Side-chain swaps in a minibinder against a Lichenibacterium DUF5666 protein

The target is a DUF5666 domain-containing protein from Lichenibacterium, and the sequence used may be a single domain of it. The site is a surface of beta strands and adjoining loops, which an 83-residue minibinder meets with its own strands.

Target sequence: MSDTVTLSGTVADVFAHRFTLKGEGGTVLADLGPKGAERIRLAPGDVVTVTGDAKPSEIKVRTVLRAGETVEVPQGPKPHGKPHGRPGDRSEAA

Starting binder: SNYLKFSEEEIEKILEAAVDSLEYYIEGDVLIFEAELKNGTEITIAINDKGKLLVNYFDGKNYASKEIYSLEELERVIDEILQ

This is the structural model for those sequences.
């Protein structure tokens, strides 16, 4: 089990299926994954509460609460950055 | 690369002296660097197609996301994290 965290704040920037969340403890990068970004379209200024898994430099989002509604992010077999296949032109063993 | 302010080669050059491991790849229109710094801190650098660069890390108490406007500032922020 990874550590689960809950953070509240305001969406600052959107970077594809990632966004930054500005809260009292600072600003954190959060990742919805491609399927999560299809389920909920966040925009700068949105006030949200996020639950997810604490990763070394970002939060992997499980749920987003916005305007009283909770959206669950699908946990696909490979949300993004898959270690094999072609995550870019680098021929990484992903 | 389509990243107007920063080339991946320039960023890699700054990072290579400070890291134990480094990789980068593209997600949609965003360039991602993932690195483990020599002090054990892991960072994610995200750069969008407008050239906005964020350095993201956990400082032991809080997550931080710092916007960087120059390669000199990137080097300075990396040095601060290593401190």
């Amino acid at each position: 089990m990874s550590d689960t965290v809950t953070l509240s704040g305001t969406v600052a920037d959107v970077f594809a299926h990632r966004f930054t969340l500005k809260g009292e403890g600072g600003t954190v990068l959060a990742d919805l994954g491609p399927k999560g970004a299809e389920r909920i379209r966040l925009a700068p200024g949105d006030v949200v509460t996020v639950t997810g898994d604490a990763k070394p430099s970002e939060i992997k989002v499980r749920t987003v609460l916005r305007a009283g509604e909770t959206v669950e992010v699908p946990q696909g077999p490979k949300p993004h950055g898959k270690p094999h296949g072609r995550p870019g032109d680098r021929s990484e063993a992903a | 690369s389509n990243y107007l302010k920063f080339s991946e080669e320039e960023i890699e050059k700054i990072l290579e002296a400070a890291v134990d491991s480094l990789e980068y790849y593209i997600e949609g229109d965003v360039l991602i660097f993932e690195a483990e710094l020599k002090n054990g801190t892991e960072i994610t650098i995200a750069i969008n197609d407008k050239g906005k660069l964020l350095v993201n890390y956990f400082d032991g108490k809080n997550y931080a996301s710092k916007e960087i406007y120059s390669l000199e500032e990137l080097e300075r922020v990396i040095d601060e994290i290593l401190q």

All structures and changes in binding described here are computed, and none is measured. Each variant is compared with the working design, the best one so far, and a swap is carried forward only where stated.

According to the prediction, Ile32Leu makes the binder no better or worse at holding the target. On the binder's second strand, Ile32 only grazes target Arg18, whereas leucine rests against it. Binder Tyr24 also reaches target His84, but neither addition brings a clear benefit.

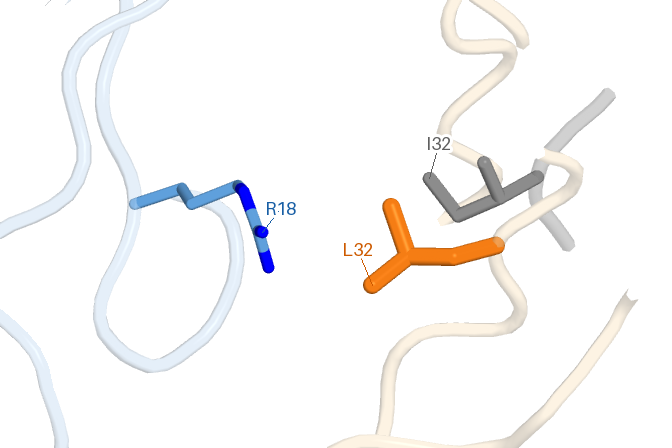
Ile32Leu beside target Arg18, with the old side chain in gray, the new one in orange and target residues in blue. Each close-up shows one of several predicted models, with close polar atoms joined by dashes; the text counts only contacts that most of the models share.

Ala64Leu is predicted to leave binding essentially unchanged. Both side chains, on the fifth strand, only brush target Thr27, so the added hydrophobic bulk finds no further surface to cover.

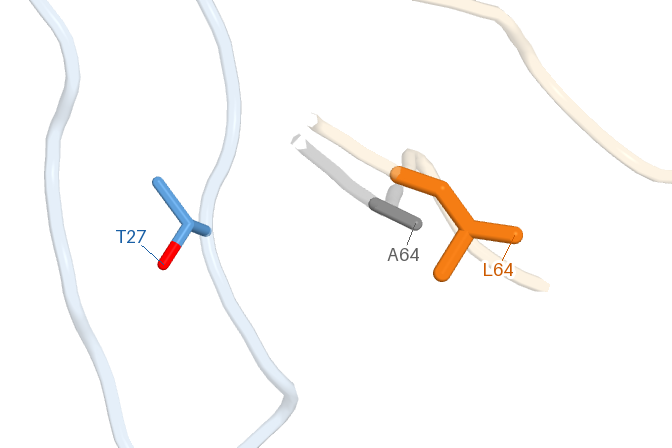
Ala64Leu near target Thr27.

The computed outcome of Asn56Glu is a greatly destabilized complex. Asn56, on the fourth strand, lies against target Leu29, and the variant has no reliable binding pose. A longer, charged side chain may be hard to accommodate beside that hydrophobic residue.

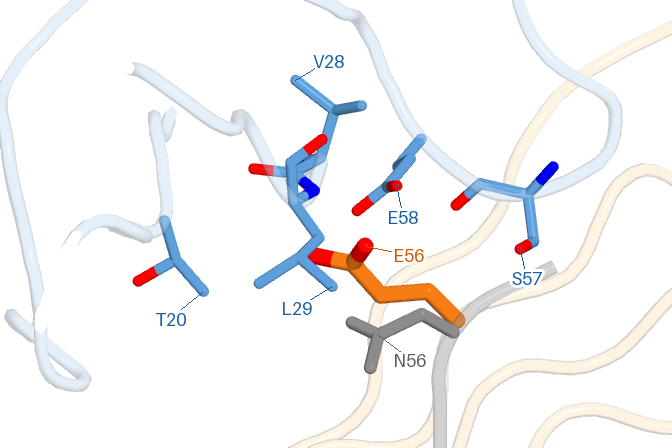
Asn56Glu laid onto the earlier design's pose, with target Thr20, Val28, Leu29, Ser57 and Glu58.

With Ser65Leu in place, predicted binding is much weaker than for the working design. Ser65, on the fifth strand, contacts target Thr27 and shares a backbone hydrogen bond with it. Leucine touches both Thr27 and Thr20 of the target, but the bond is gone. Its bulk probably holds the two backbones apart.

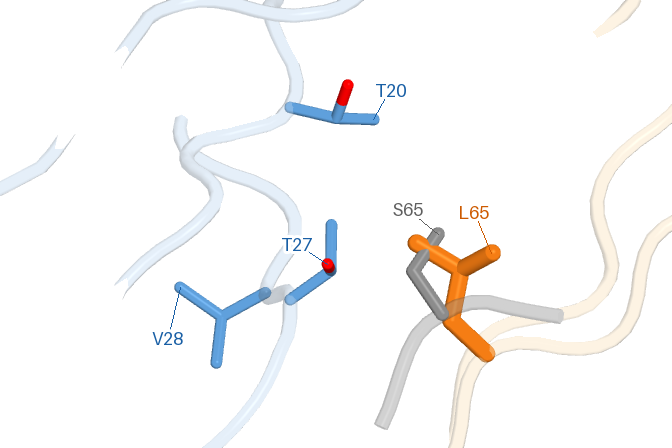
Ser65Leu with target Thr20, Thr27 and Val28.

The prediction has Phe58Ile making the binder worse at holding the target. On the fourth strand, isoleucine sits more closely against target Pro56 than phenylalanine does, and binder Ile32 gains contact with target Arg18. However, binder Glu34 now lies near target Glu58, and repulsion between these acids may outweigh the added packing.

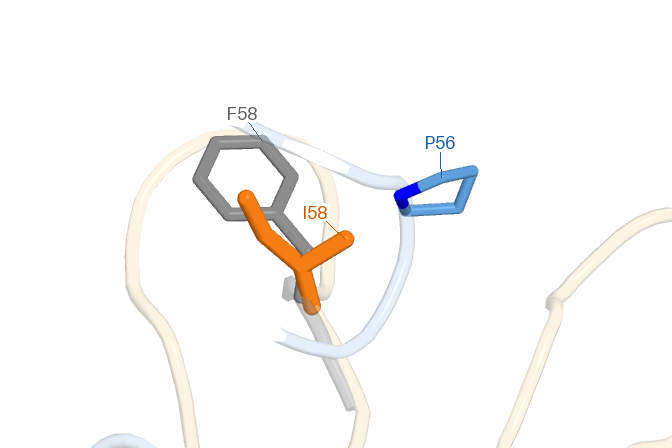
Phe58Ile beside target Pro56.

Lys52His weakens modelled binding. Lys52, also on the fourth strand, lies against target Asp13 and Phe15 and forms a salt bridge with the aspartate. Histidine, shorter and mostly uncharged, keeps no lasting target contact, which plausibly explains the loss even though binder Lys50 takes over the salt bridge. Binder Tyr25 also stops packing against target His80.

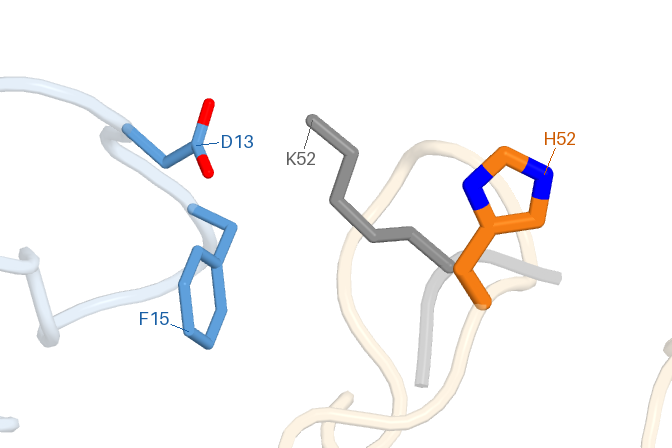
Lys52His with target Asp13 and Phe15.

For Tyr63Ile, the predicted outcome is a less stable complex. From the fifth strand, Tyr63 covers target Val28, Ser57, Glu58 and Ile59 and hydrogen-bonds to the backbone of target Lys55. Isoleucine picks up target Ala54 but loses Ile59 and the hydrogen bond, suggesting a poorer fit to this patch. Binder Asn56 and Ser65 add contacts with target Ser57 and Val28, respectively, while the packing of binder Tyr25 on target His80 is lost.

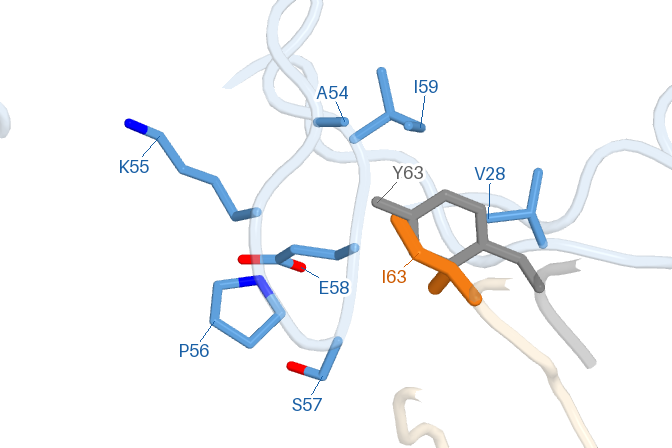
Tyr63Ile with target Val28 and the stretch from Ala54 to Ile59.

With Glu27Asp/Asn56Tyr in place, binding is expected to be far weaker than for the working design. Originally, Glu27 on the binder's first strand touches target His17 and forms a salt bridge with target Arg18, while Asn56 meets target Leu29. The variant yields no dependable pose. Aspartate could be too short or tyrosine too large, and the two effects cannot be separated.

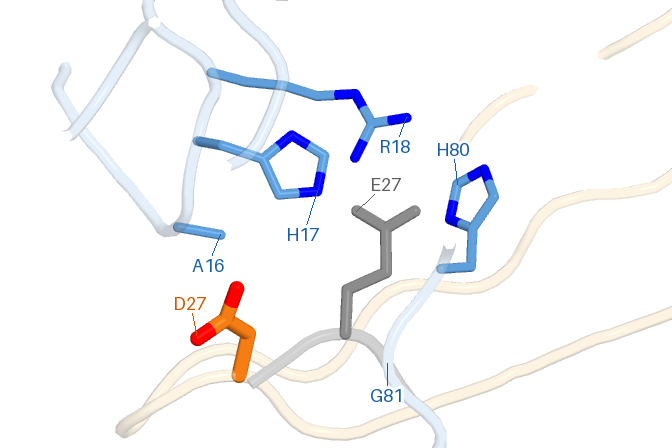
Glu27Asp, one of the two swaps, with target Ala16, His17, Arg18, His80 and Gly81.

By the prediction, Tyr57His leaves the binder's hold on the target about the same. This fourth-strand tyrosine only skims target Ser57, and histidine skims both Pro56 and Ser57, so little seems to depend on either ring. Binder Tyr25 again loses its packing on target His80, here without evident cost.

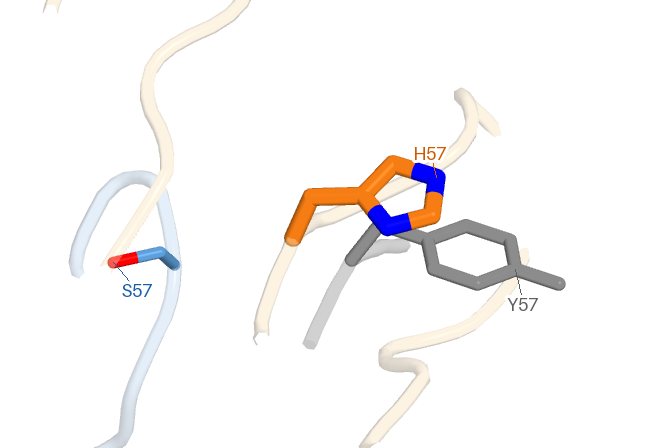
Tyr57His near target Ser57.

Asp29Glu has no clear effect on computed binding. The position is in a binder loop, and neither acid makes a persistent target contact. Elsewhere, binder Ile32 settles against target Arg18 and binder Tyr25 ceases to pack against target His80.

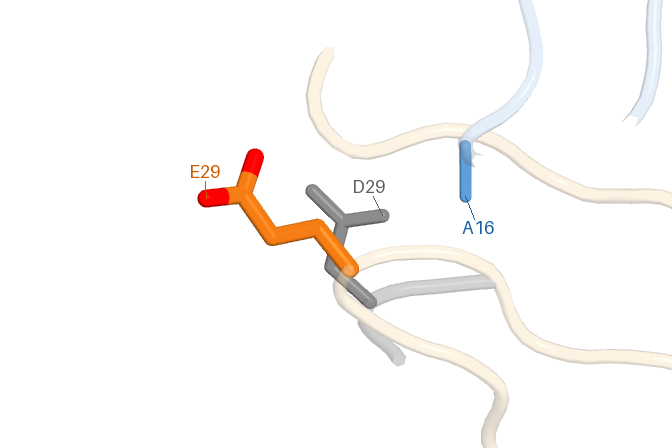
Asp29Glu near target Ala16.

The modelled outcome of Leu54Ser is a more stable complex. Both residues contact target Phe15 from the fourth strand, but with serine present, binder Asn48 gains a hydrogen bond to the backbone of target Val14. The smaller side chain may let the surfaces seat more closely. The gain comes despite binder Glu67 approaching the like-charged target Asp13 and the loss of binder Tyr25's packing on target His80. Leu54Ser joins the working design.

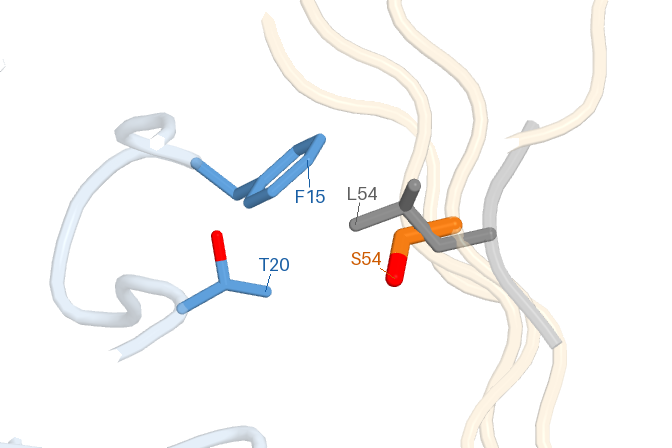
Leu54Ser with target Phe15 and Thr20.

With Ser21Thr in place, predicted binding is about the same as for the working design. Neither residue at this first-strand position holds a steady contact with the target. A hydrogen bond appears between binder Tyr25 and target Arg18 without shifting the outcome.

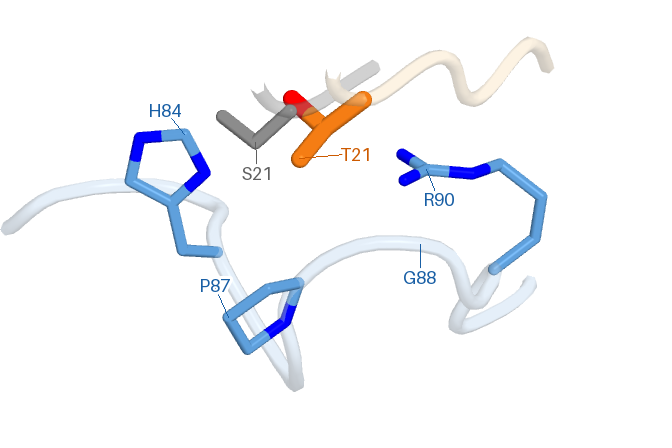
Ser21Thr with target His84, Pro87, Gly88 and Arg90.

According to the prediction, Val30Ala/Tyr63Leu makes the binder better at holding the target. On the second strand, alanine keeps valine's contact with target Phe15 but gives up Ala16. Leucine retains tyrosine's contacts with target Val28, Ser57, Glu58 and Ile59, without the hydrogen bond to Lys55. Binder Phe58 gains a backbone hydrogen bond with target Pro56, and binder Ile32 and Ser65 meet target Arg18 and Val28, respectively.

Less bulk may again allow a closer fit, although neither swap can be credited alone. Since leucine and the earlier isoleucine both lack the bond to target Lys55, reaching Ile59 may be the more important difference, though the surrounding sequences also differ. Both swaps are carried forward.

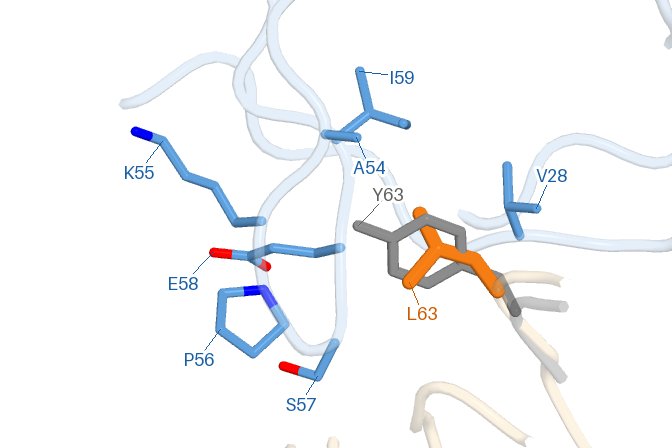
Tyr63Leu, one of the two swaps, with target Val28 and the stretch from Ala54 to Ile59.

Ile26Gln/Ala30Tyr is predicted to weaken binding greatly. Position 26, on the first strand, has no stable target contact with either residue. Tyr30 touches target Phe15 and Ala16, and binder Lys52 forms a salt bridge with target Asp13, so the contacts do not explain the loss. Tyrosine might crowd the site, or glutamine might disturb the binder's own hydrophobic packing.

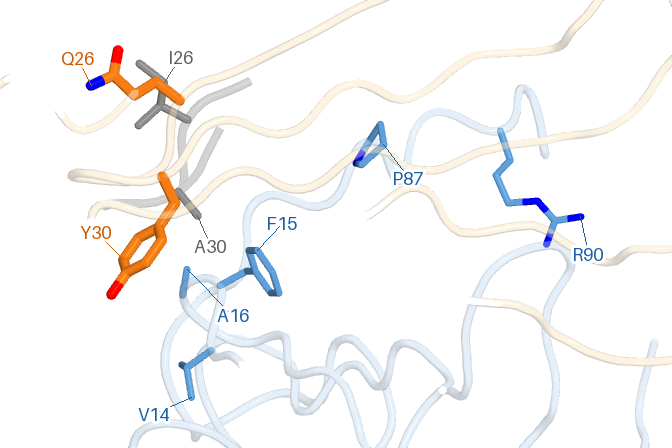
Ile26Gln/Ala30Tyr with target Val14, Phe15, Ala16, Pro87 and Arg90.

The computed outcome of Ile32Val/Glu67Asp is a complex of about the same stability. Valine loosens the contact with target Arg18, while the shorter acid on the fifth strand remains close to target Asp13, leaving the like-charge pairing unresolved.

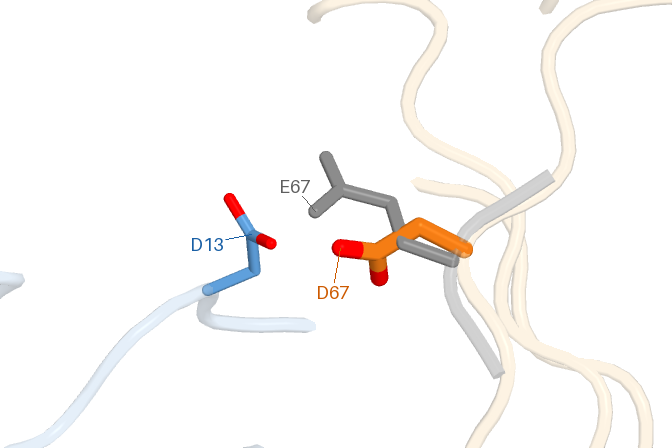
Glu67Asp, one of the two swaps, near target Asp13.

With Ile32Phe/Asn56Arg in place, modelled binding is far weaker than for the working design. The swaps enlarge the residues facing target Arg18 and Leu29, respectively, and no trustworthy pose emerges. Either could be responsible, but every variant that replaces binder Asn56 with something larger fares this way, which points to limited room there.

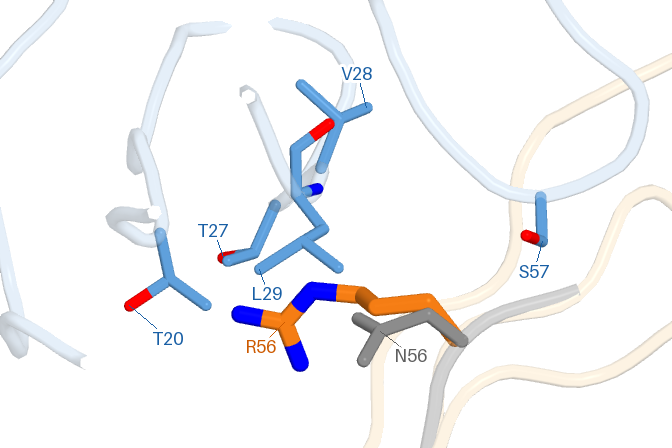
Asn56Arg, one of the two swaps, laid onto the earlier design's pose with target Thr20, Thr27, Val28, Leu29 and Ser57.

The best design overall is Val30Ala/Leu54Ser/Tyr63Leu. It is predicted to bind far better than the starting binder, and its interface is modelled with confidence.

Final binder: SNYLKFSEEEIEKILEAAVDSLEYYIEGDALIFEAELKNGTEITIAINDKGKLSVNYFDGKNLASKEIYSLEELERVIDEILQ

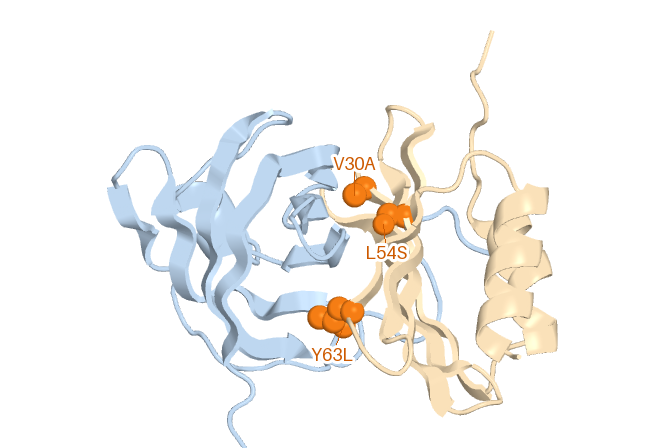
The whole final complex, with the target in pale blue, the binder in pale orange and the side chains that differ from the start as orange spheres.

The predictions favor compact side chains around target Phe15, supplied by binder Ala30, Ala46 and Ser54, with Asn48 bonding to the target backbone and a long lysine at 52 reaching target Asp13 and Phe15. Facing target Leu29, they favor the modest, neutral Asn56, alongside Thr44, which also hydrogen-bonds to target Ser57. Binder position 63 suits a hydrophobic residue that reaches both Val28 and Ile59 of the target, as leucine does. A small serine at 65 and phenylalanine at 58 accompany the backbone hydrogen bonds to target Thr27 and Pro56. Target Arg18 is met by binder Glu27, Glu34 and Tyr25, with some freedom among aliphatic residues at 32.

The predictions argue against added bulk at binder positions 56 and 65, and less certainly at 30, and against histidine at 52 or isoleucine at 58 or 63. The swaps tried at 21, 29, 57 and 64, which have little or no target contact, offer no predicted gain.